Designing an antibody Fv against Zymomonas antibiotic biosynthesis monooxygenase

The target is antibiotic biosynthesis monooxygenase from Zymomonas: MIYEFLQISIKEDTDSEFIAAVEKAKPLFLNSPGCEGLELTRSHEHKGRFCLIIRWASIEAHVEGFRKSDALPKWRALANQYFAEPPRGEHLIPVFEV

The starting Fv, numbered sequentially along each chain: VH: EVQLLESGGGLVQPGGSLRLSCAASGFTFDDDKMSWVRQAPGKGLEWVSSISKDGSKTYYADSVKGRFTISRDNSKNTLYLQMNSLRAEDTAVYYCARLKEVKNSSSYYMDVWGQGTTVTVSS VL: QAVLTQPASLSASPGASASLTCTLRSGFLDDYYHIYWYQQKPGSPPQYLLRYLDDADKQQGSGVPSRFSGSKDASANAGILLISGLQSEDEADYYCMINDSKSVVFGGGTKLTVL

The two are predicted to dock like this:
């Protein structure tokens, strides 16, 4: 199991619309083979900044699965208009579990 | 015909200053963001600076921050680049470029380029 | 670490196809970037060719032949410029570009030779 951390900055005053778009997008992630869950967090310090945290069974489930599937452009179609700039992201490998 | 014409290049000593101009014609100048891009001899393209339509927002590459100032005079259809504290590594052809935004996005591209003006910084 | 990496050179025969890659550094996801392509011939300024986000959001530059096209390779985190039916006039330097709200980044460029 690995994490995808997707850092998202949104356009001014679009928080509610963006959150609703992510709600609509939940099946696109959850129905993708190897997706184990997702969580949307909002930055305390920075207005309009979110992190979408996605649990994948493997990096391949994300890169070879979701990113090559029809789910990716559907996700972009729901959320793209709200991005102030392109999201940044990385994969995080758990070092220890508690 | 959309045209961008750069001028003001030349030979200057390190530590010196130059002001580049870019004259725009054939379009409504204040409808578009503008940019400077440079190219050192035998090297690739390097973005230098961009400016919003009304001149209120400016952006700089780290390599030129604090030394270069982009500005525009929309009444004269002219873009400027004030270059101070010039260094040998600033030697390049400087291109003026018009920026076009992609609809429903904060992304943009350079759809029209000028012919460039050459800046040489040497002692 | 360069944000955009392009091979320095590529050769292909007239009539063949050339595939020019533009690899984004880790952390920059090709999924979310419009990748812009520019052509520069010797002694001339660059010219805009096309942009590509995905098949539903792409654009050919004015007057750019349809044999130029864009795509992406998610496994490589890369944009691709495909030039089919290569002609001698396609011999040039090719630059990819991405941007955000604050800055613009060019790749180092690929010199395409048509032999």
């Amino acid at each position: 199991m690995i994490y995808e951390f997707l850092q998202i900055s949104i356009k001014e005053d679009t928080d509610s619309e963006f959150i609703a778009a992510v709600e609509k997008a939940k099946p696109l992630f959850l129905n993708s083979p190897g997706c184990e869950g997702l969580e949307l967090t909002r930055s305390h310090e920075h207005k309009g900044r979110f992190c979408l945290i996605i649990r994948w069974a493997s990096i391949e489930a994300h890169v070879e699965g979701f990113r090559k599937s029809d789910a990716l452009p559907k996700w972009r179609a729901l959320a793209n208009q709200y991005f102030a700039e392109p999201p940044r992201g990385e994969h995080l490998i758990p070092v220890f579990e508690v | 015909e959309v045209q961008l014409l750069e001028s003001g290049g030349g030979l200057v000593q390190p530590g010196g200053s130059l002001r580049l101009s870019c004259a725009a014609s054939g379009f409504t100048f204040d409808d578009d963001k503008m940019s400077w891009v440079r190219q050192a001899p035998g090297k690739g393209l390097e973005w230098v600076s961009s400016i919003s339509k009304d001149g209120s927002k400016t952006y700089y590459a780290d390599s030129v921050k604090g030394r270069f100032t982009i500005s525009r005079d929309n009444s004269k259809n002219t873009l400027y680049l004030q270059m101070n504290s010039l260094r040998a590594e600033d030697t390049a052809v400087y291109y003026c470029a018009r920026l076009k935004e992609v609809k429903n996005s904060s992304s943009y591209y350079m759809d029209v380029w000028g012919q460039g003006t050459t800046v040489t910084v040497s002692s | 670490q360069a944000v955009l990496t392009q091979p320095a050179s590529l050769s292909a025969s007239p009539g063949a196809s050339a595939s020019l890659t533009c690899t984004l550094r880790s952390g920059f996801l090709d999924d979310y970037y419009h990748i812009y392509w520019y052509q520069q011939k010797p002694g001339s300024p660059p010219q805009y060719l096309l942009r590509y986000l995905d098949d539903a959001d792409k654009q050919q530059g004015s007057g750019v032949p349809s044999r130029f096209s864009g795509s992406k390779d998610a496994s490589a985190n890369a944009g691709i410029l495909l030039i089919s039916g290569l002609q001698s006039e396609d011999e040039a330097d090719y630059y990819c570009m991405i941007n955000d709200s604050k800055s613009v980044v060019f790749g180092g460029g690929t010199k395409l030779t048509v032999l």

All structures and binding effects here are computed, not measured in a laboratory.

1. Problem: Is light-chain Tyr32Arg + Tyr33Leu likely to hurt the interaction? Solution: Yes, predicted binding suffers badly. Tyr32 originally nestles among target Leu6, Trp75, Arg76, Phe83, Pro86 and Pro87 and hydrogen-bonds to Trp75, while light-chain Tyr33 rests on target Pro86. The mutant cannot be placed reliably. Arginine probably suits this largely nonpolar pocket poorly, though either replacement could be responsible.

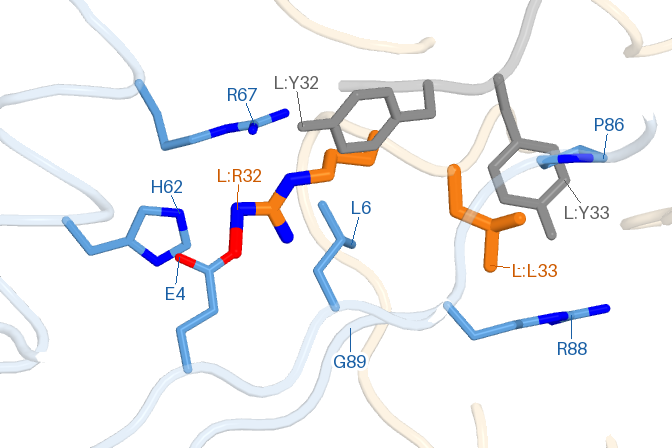
Light-chain Tyr32Arg + Tyr33Leu, with old side chains gray, new ones orange, and target residues including Leu6 and Pro86 blue. Here and below, any dashes link polar atoms that lie close in one sampled model; the discussion ignores those that don't recur across predictions.

2. Problem: Should we worry that light-chain Leu53Tyr might wreck binding? Solution: No, it is expected to enhance it, and this mutant becomes the running best. Like leucine, tyrosine lies against target Arg76, but it also hydrogen-bonds to Asn80, which plausibly explains the gain.

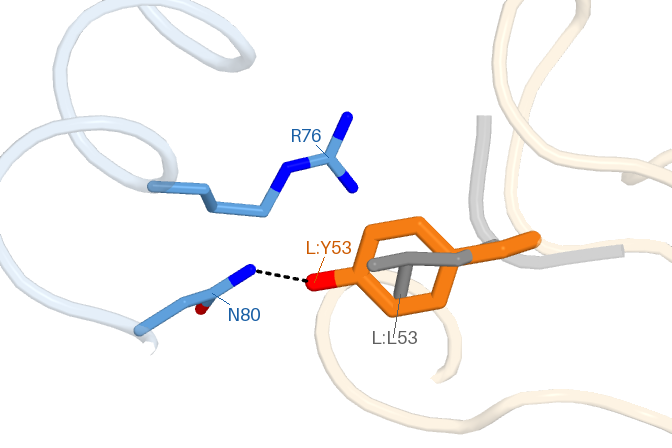
Light-chain Leu53Tyr beside target Arg76 and Asn80.

3. Problem: With light-chain Phe28Asn, is binding tightened or loosened? Solution: Greatly loosened, the prediction says. Phenylalanine leans on target Arg88, and with asparagine no dependable complex emerges. A small amide probably cannot replace the broad face that a ring offers arginine.

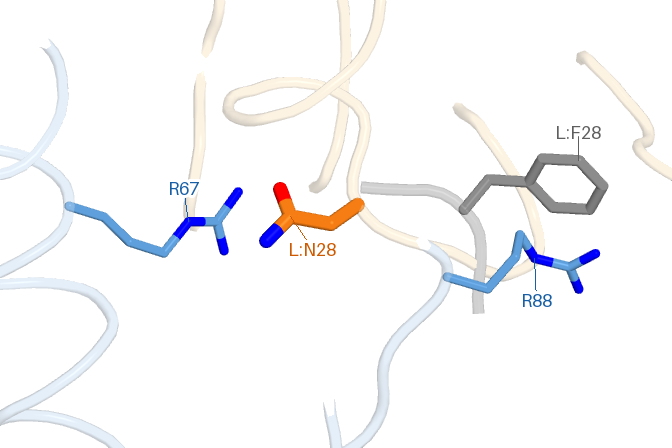
Light-chain Phe28Asn, overlaid on the earlier pose, with target Arg67 and Arg88.

4. Problem: Would light-chain Asp31Tyr harm the interaction? Solution: Yes, it is predicted to. Tyrosine gains hydrogen bonds to target Glu4 and His62 but gives up aspartate's salt bridge to Arg67. Neighboring light-chain Tyr32 also loses packing against target Trp75 and Pro86. These losses appear to outweigh the new bonds.

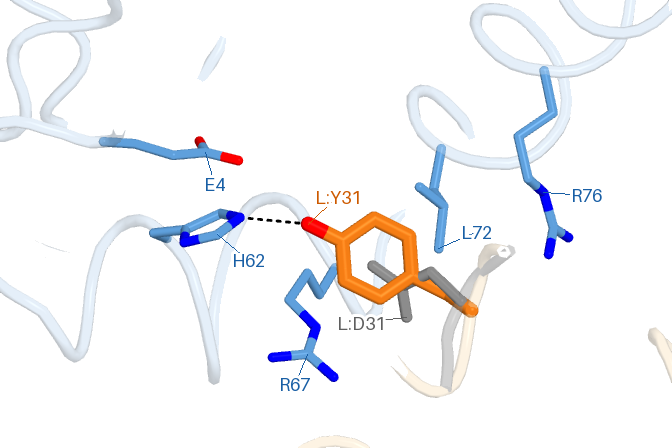
Light-chain Asp31Tyr among target Glu4, His62 and Arg67.

5. Problem: Is heavy-chain Ser106Asn a cause for concern? Solution: No, predicted binding is about the same, and serine stays. Serine only grazes target Ala84, whereas asparagine hydrogen-bonds to its backbone. That bond may merely replace one with water.

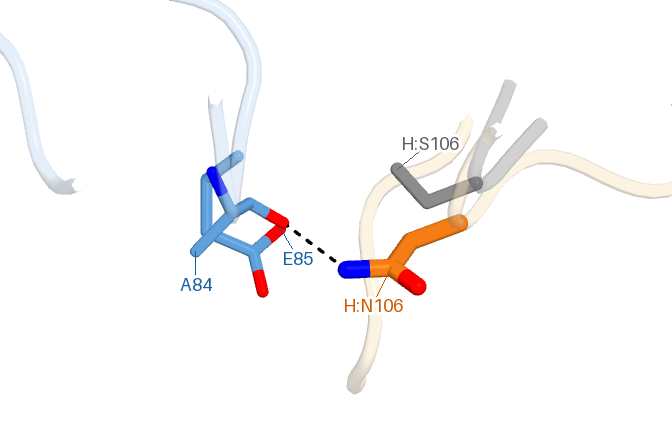
Heavy-chain Ser106Asn beside target Ala84 and Glu85.

6. Problem: Does light-chain Gly27Lys + Tyr53Phe tighten or loosen binding? Solution: It loosens it, as modelled. Lysine forms a salt bridge with target Glu90 but loses glycine's backbone hydrogen bond to Arg88. Phenylalanine still meets target Arg76 but has no hydroxyl for Asn80. Either loss could matter.

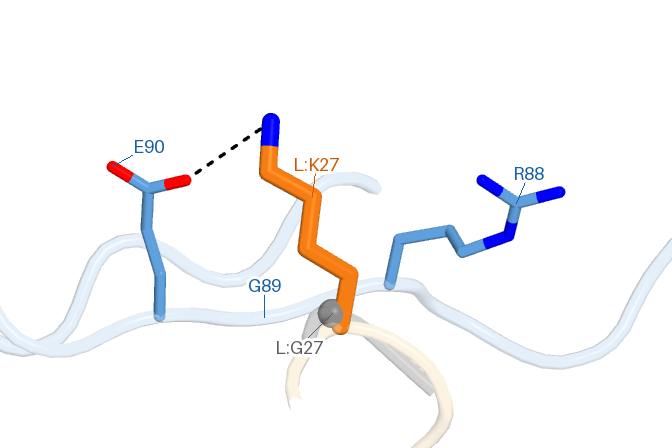
Light-chain Gly27Lys with target Arg88, Gly89 and Glu90.

7. Problem: Is heavy-chain Ser106Pro + light-chain Asn99Ser likely to hurt? Solution: No, the pair is predicted to help, and both join the running best. Proline fits against target Ala84, Glu85 and Pro86, a loop its predecessor hardly reaches. Light-chain position 99 only brushes target Pro86 before and after. Nearby, heavy-chain Asn104 now meets target Gln81, and light-chain Asp100 meets target Pro86 as light-chain Tyr32 leaves it. A closer fit along the loop may explain the gain, but neither replacement earns sole credit.

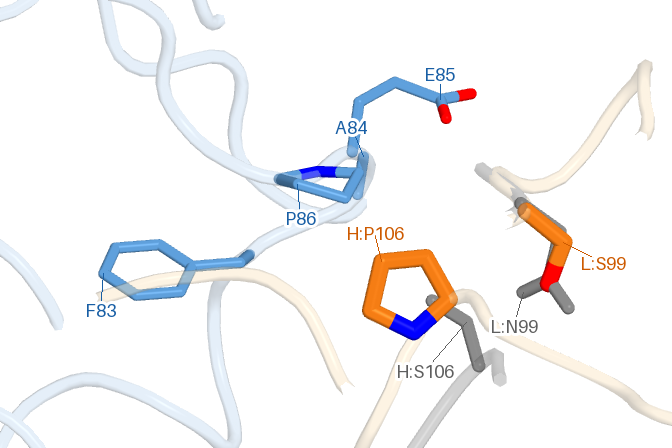
Heavy-chain Ser106Pro + light-chain Asn99Ser with target Phe83 through Pro86.

8. Problem: Should we fear that light-chain Leu29Trp might spoil binding? Solution: No, computed binding improves, and the running best takes on tryptophan. Leucine rests only on target Gly89, while tryptophan spreads across Glu4, Leu6, His62, Gly89, Glu90 and His91. This wider coverage apparently outweighs a lost backbone hydrogen bond between light-chain Gly27 and target Gly89.

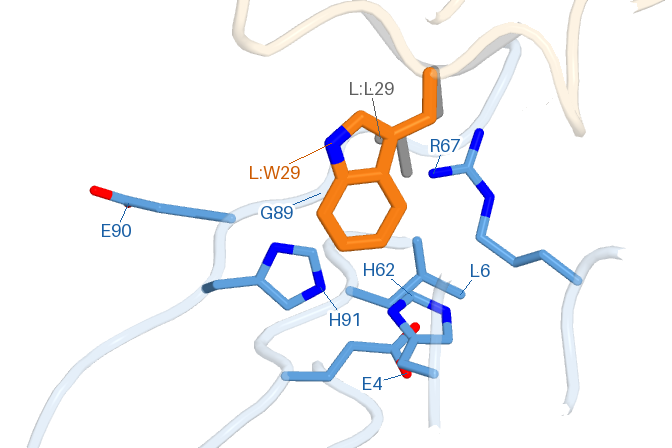
Light-chain Leu29Trp among target Glu4, Leu6, His62 and Gly89 through His91.

9. Problem: With light-chain Tyr33Arg, is binding tighter or looser? Solution: Looser, by the look of the prediction. Arginine keeps tyrosine's contact with target Pro86 and adds a hydrogen bond to the Pro87 backbone. However, light-chain Gly27 loses its bond to target Arg88, so the cost may fall elsewhere in the binder's loop.

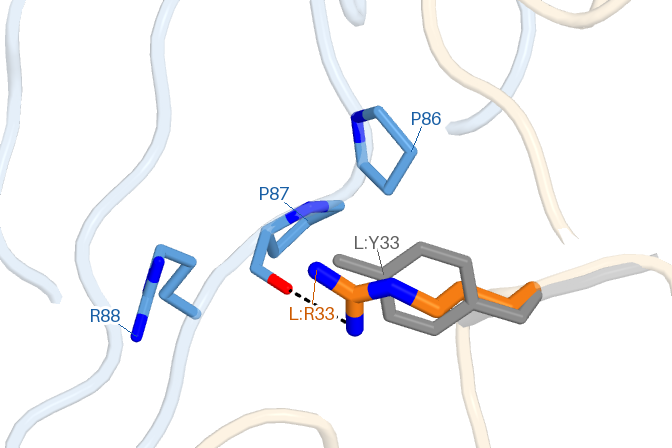
Light-chain Tyr33Arg beside target Pro86, Pro87 and Arg88.

10. Problem: Would light-chain Tyr33Lys + Asp54Tyr damage the interaction? Solution: Yes, the predicted damage is large. The pair removes a ring resting on target Pro86 and an acid salt-bridged to Arg76. The mutant has no trustworthy placement, so its contacts and each replacement's share of the harm are unknown.

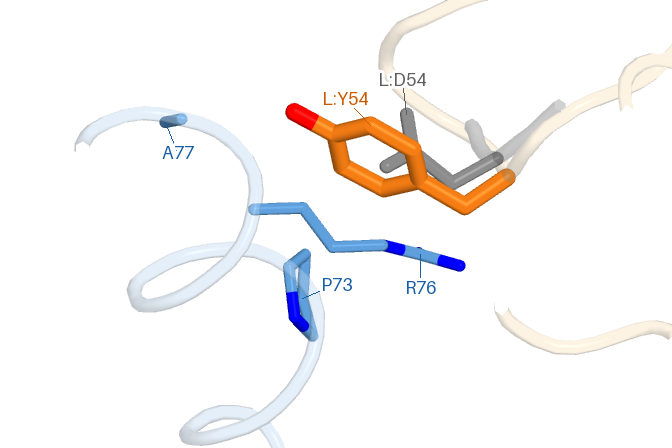
Light-chain Asp54Tyr, overlaid on the earlier pose, with target Pro73, Arg76 and Ala77.

11. Problem: Should heavy-chain Pro106Glu + light-chain Ser99Arg worry us? Solution: Yes, binding is predicted to worsen. Glutamate touches target Lys11 instead of proline's partners Ala84, Glu85 and Pro86, perhaps repelled by Glu85. Arginine finds no lasting contact where serine skims target Pro86. This mutant alone cannot separate their effects.

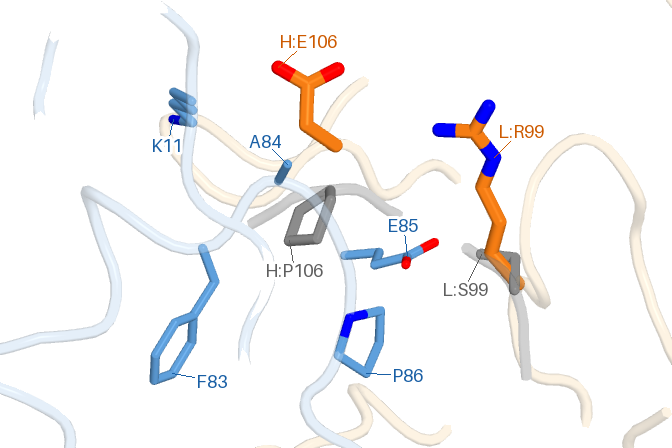
Heavy-chain Pro106Glu + light-chain Ser99Arg with target Lys11 and Phe83 through Pro86.

12. Problem: With light-chain Ser99Arg alone, is binding tightened or loosened? Solution: Loosened, according to the prediction. Both side chains scarcely reach target Pro86, but light-chain Asp100 loses its packing there, and light-chain Ser101 loses its backbone hydrogen bond to target Glu85. Arginine's bulk probably unsettles its neighbors.

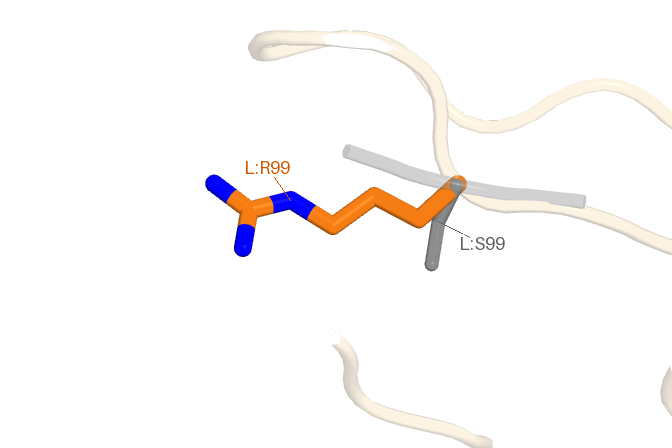
Light-chain Ser99Arg, with no target residue near enough to draw.

13. Problem: Is light-chain Phe28Ile + Tyr32Lys likely to hurt the interaction? Solution: Yes, modelled binding falls sharply. Isoleucine fails to keep phenylalanine's hold on target Arg88. Lysine retains target Leu6 and Pro87 but loses tyrosine's contacts with Trp75, Arg76 and Phe83. Both missing rings may contribute.

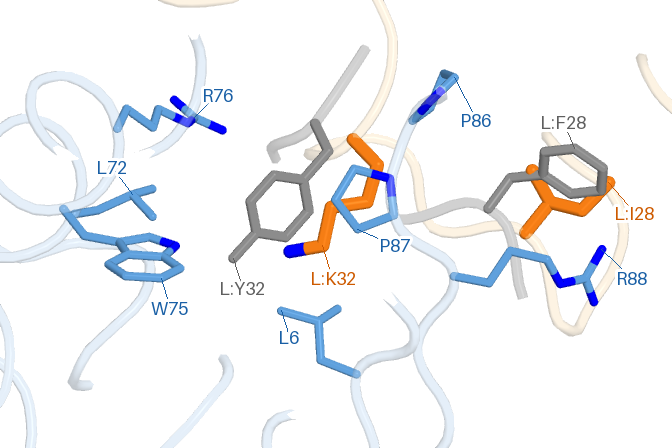
Light-chain Phe28Ile + Tyr32Lys among target Leu6, Trp75, Pro87 and Arg88.

14. Problem: Need we worry about light-chain Trp29Asn + Tyr53Leu? Solution: Yes, binding is expected to be much weaker. Asparagine only skims target Leu6 and Gly89, leaving most of tryptophan's patch uncovered. Leucine keeps target Arg76 but loses Asn80. Each removes a side chain that helps when introduced alone, so both probably cost something.

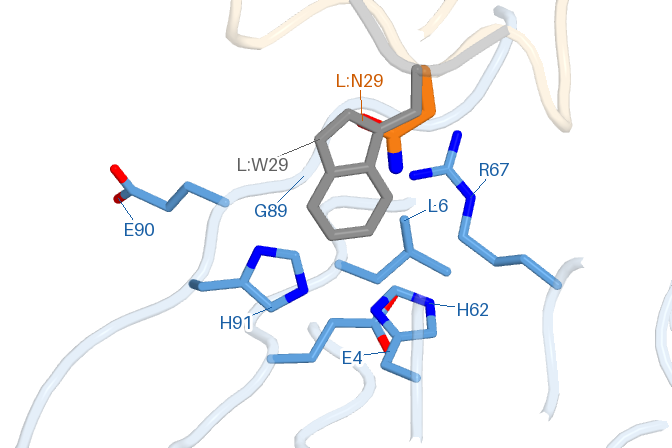
Light-chain Trp29Asn with target Leu6, His62 and Gly89.

15. Problem: Does light-chain Tyr32Ile + Ser101Lys tighten or loosen binding? Solution: It loosens predicted binding drastically. No reliable arrangement emerges, so the new contacts are unknown. Isoleucine may underfill tyrosine's pocket, and its side chain cannot hydrogen-bond to target Trp75. Lysine, despite its complementary charge, may not reproduce serine's hydrogen bonds to target Glu85.

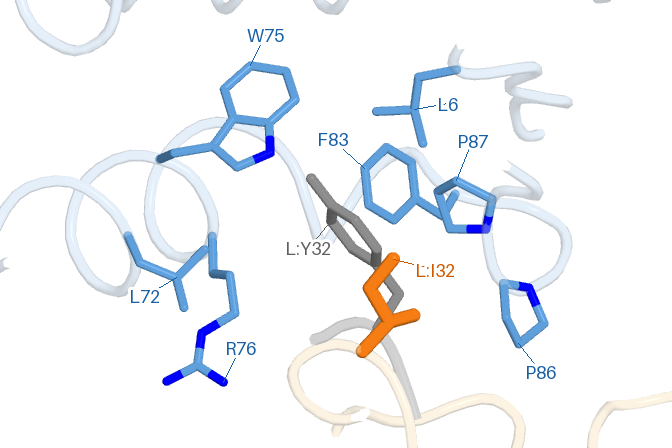
Light-chain Tyr32Ile among target Leu6, Trp75, Phe83 and Pro87.

16. Problem: Would light-chain Tyr53Gln harm the interaction? Solution: Yes, computed binding weakens. Glutamine still lies against target Arg76 but loses both the packing and the hydrogen bond at Asn80. Polarity alone seems insufficient without tyrosine's rigid reach.

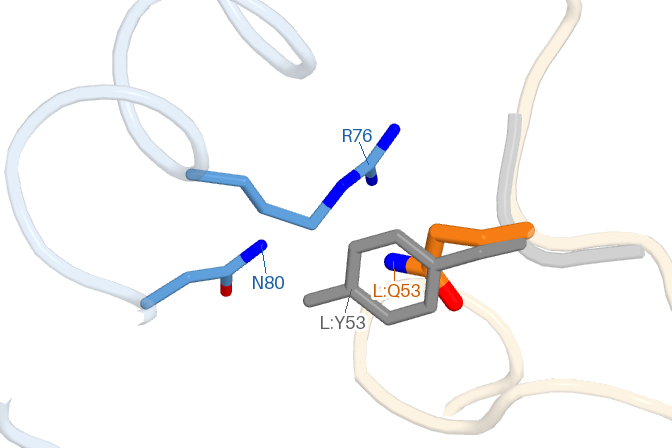
Light-chain Tyr53Gln beside target Arg76 and Asn80.

The overall best carries heavy-chain Ser106Pro and light-chain Leu29Trp + Leu53Tyr + Asn99Ser, and is predicted to bind far better than the start: VH: EVQLLESGGGLVQPGGSLRLSCAASGFTFDDDKMSWVRQAPGKGLEWVSSISKDGSKTYYADSVKGRFTISRDNSKNTLYLQMNSLRAEDTAVYYCARLKEVKNSPSYYMDVWGQGTTVTVSS VL: QAVLTQPASLSASPGASASLTCTLRSGFWDDYYHIYWYQQKPGSPPQYLLRYYDDADKQQGSGVPSRFSGSKDASANAGILLISGLQSEDEADYYCMISDSKSVVFGGGTKLTVL

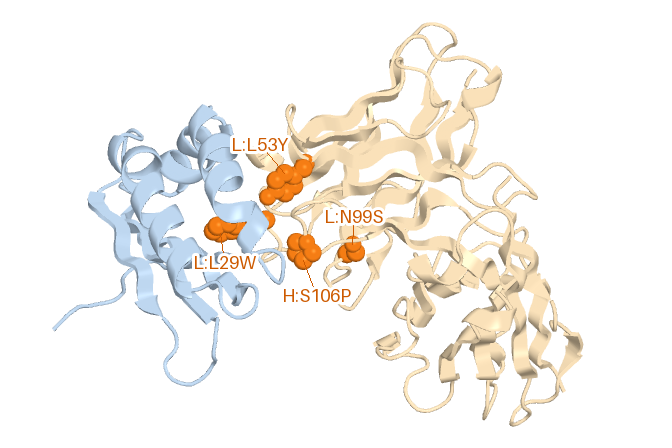
The final complex, with the target pale blue, the binder pale orange, and side chains that differ from the start as orange spheres.

Against this target, the predictions favor an interface carried by light-chain aromatics. Tyr32 fills the pocket around target Leu6, Trp75 and Phe83, and Trp29 covers the adjoining strands. Light-chain Phe28 meets target Arg88, light-chain Tyr33 meets target Pro86, and light-chain Tyr53 spans target Arg76 and Asn80.

They also favor keeping acids at light-chain positions 30 and 31 for target Arg67 and at 54 for target Arg76, although only position 31 is tested alone. Along the target loop from Ala84 to Pro86, the preferred combination is heavy-chain Pro106 with small serines at light-chain positions 99 and 101.

The predictions discourage trading the aromatic rings for smaller or positively charged side chains, placing bulky arginine at light-chain position 99, and accepting a new polar contact at the expense of established ones.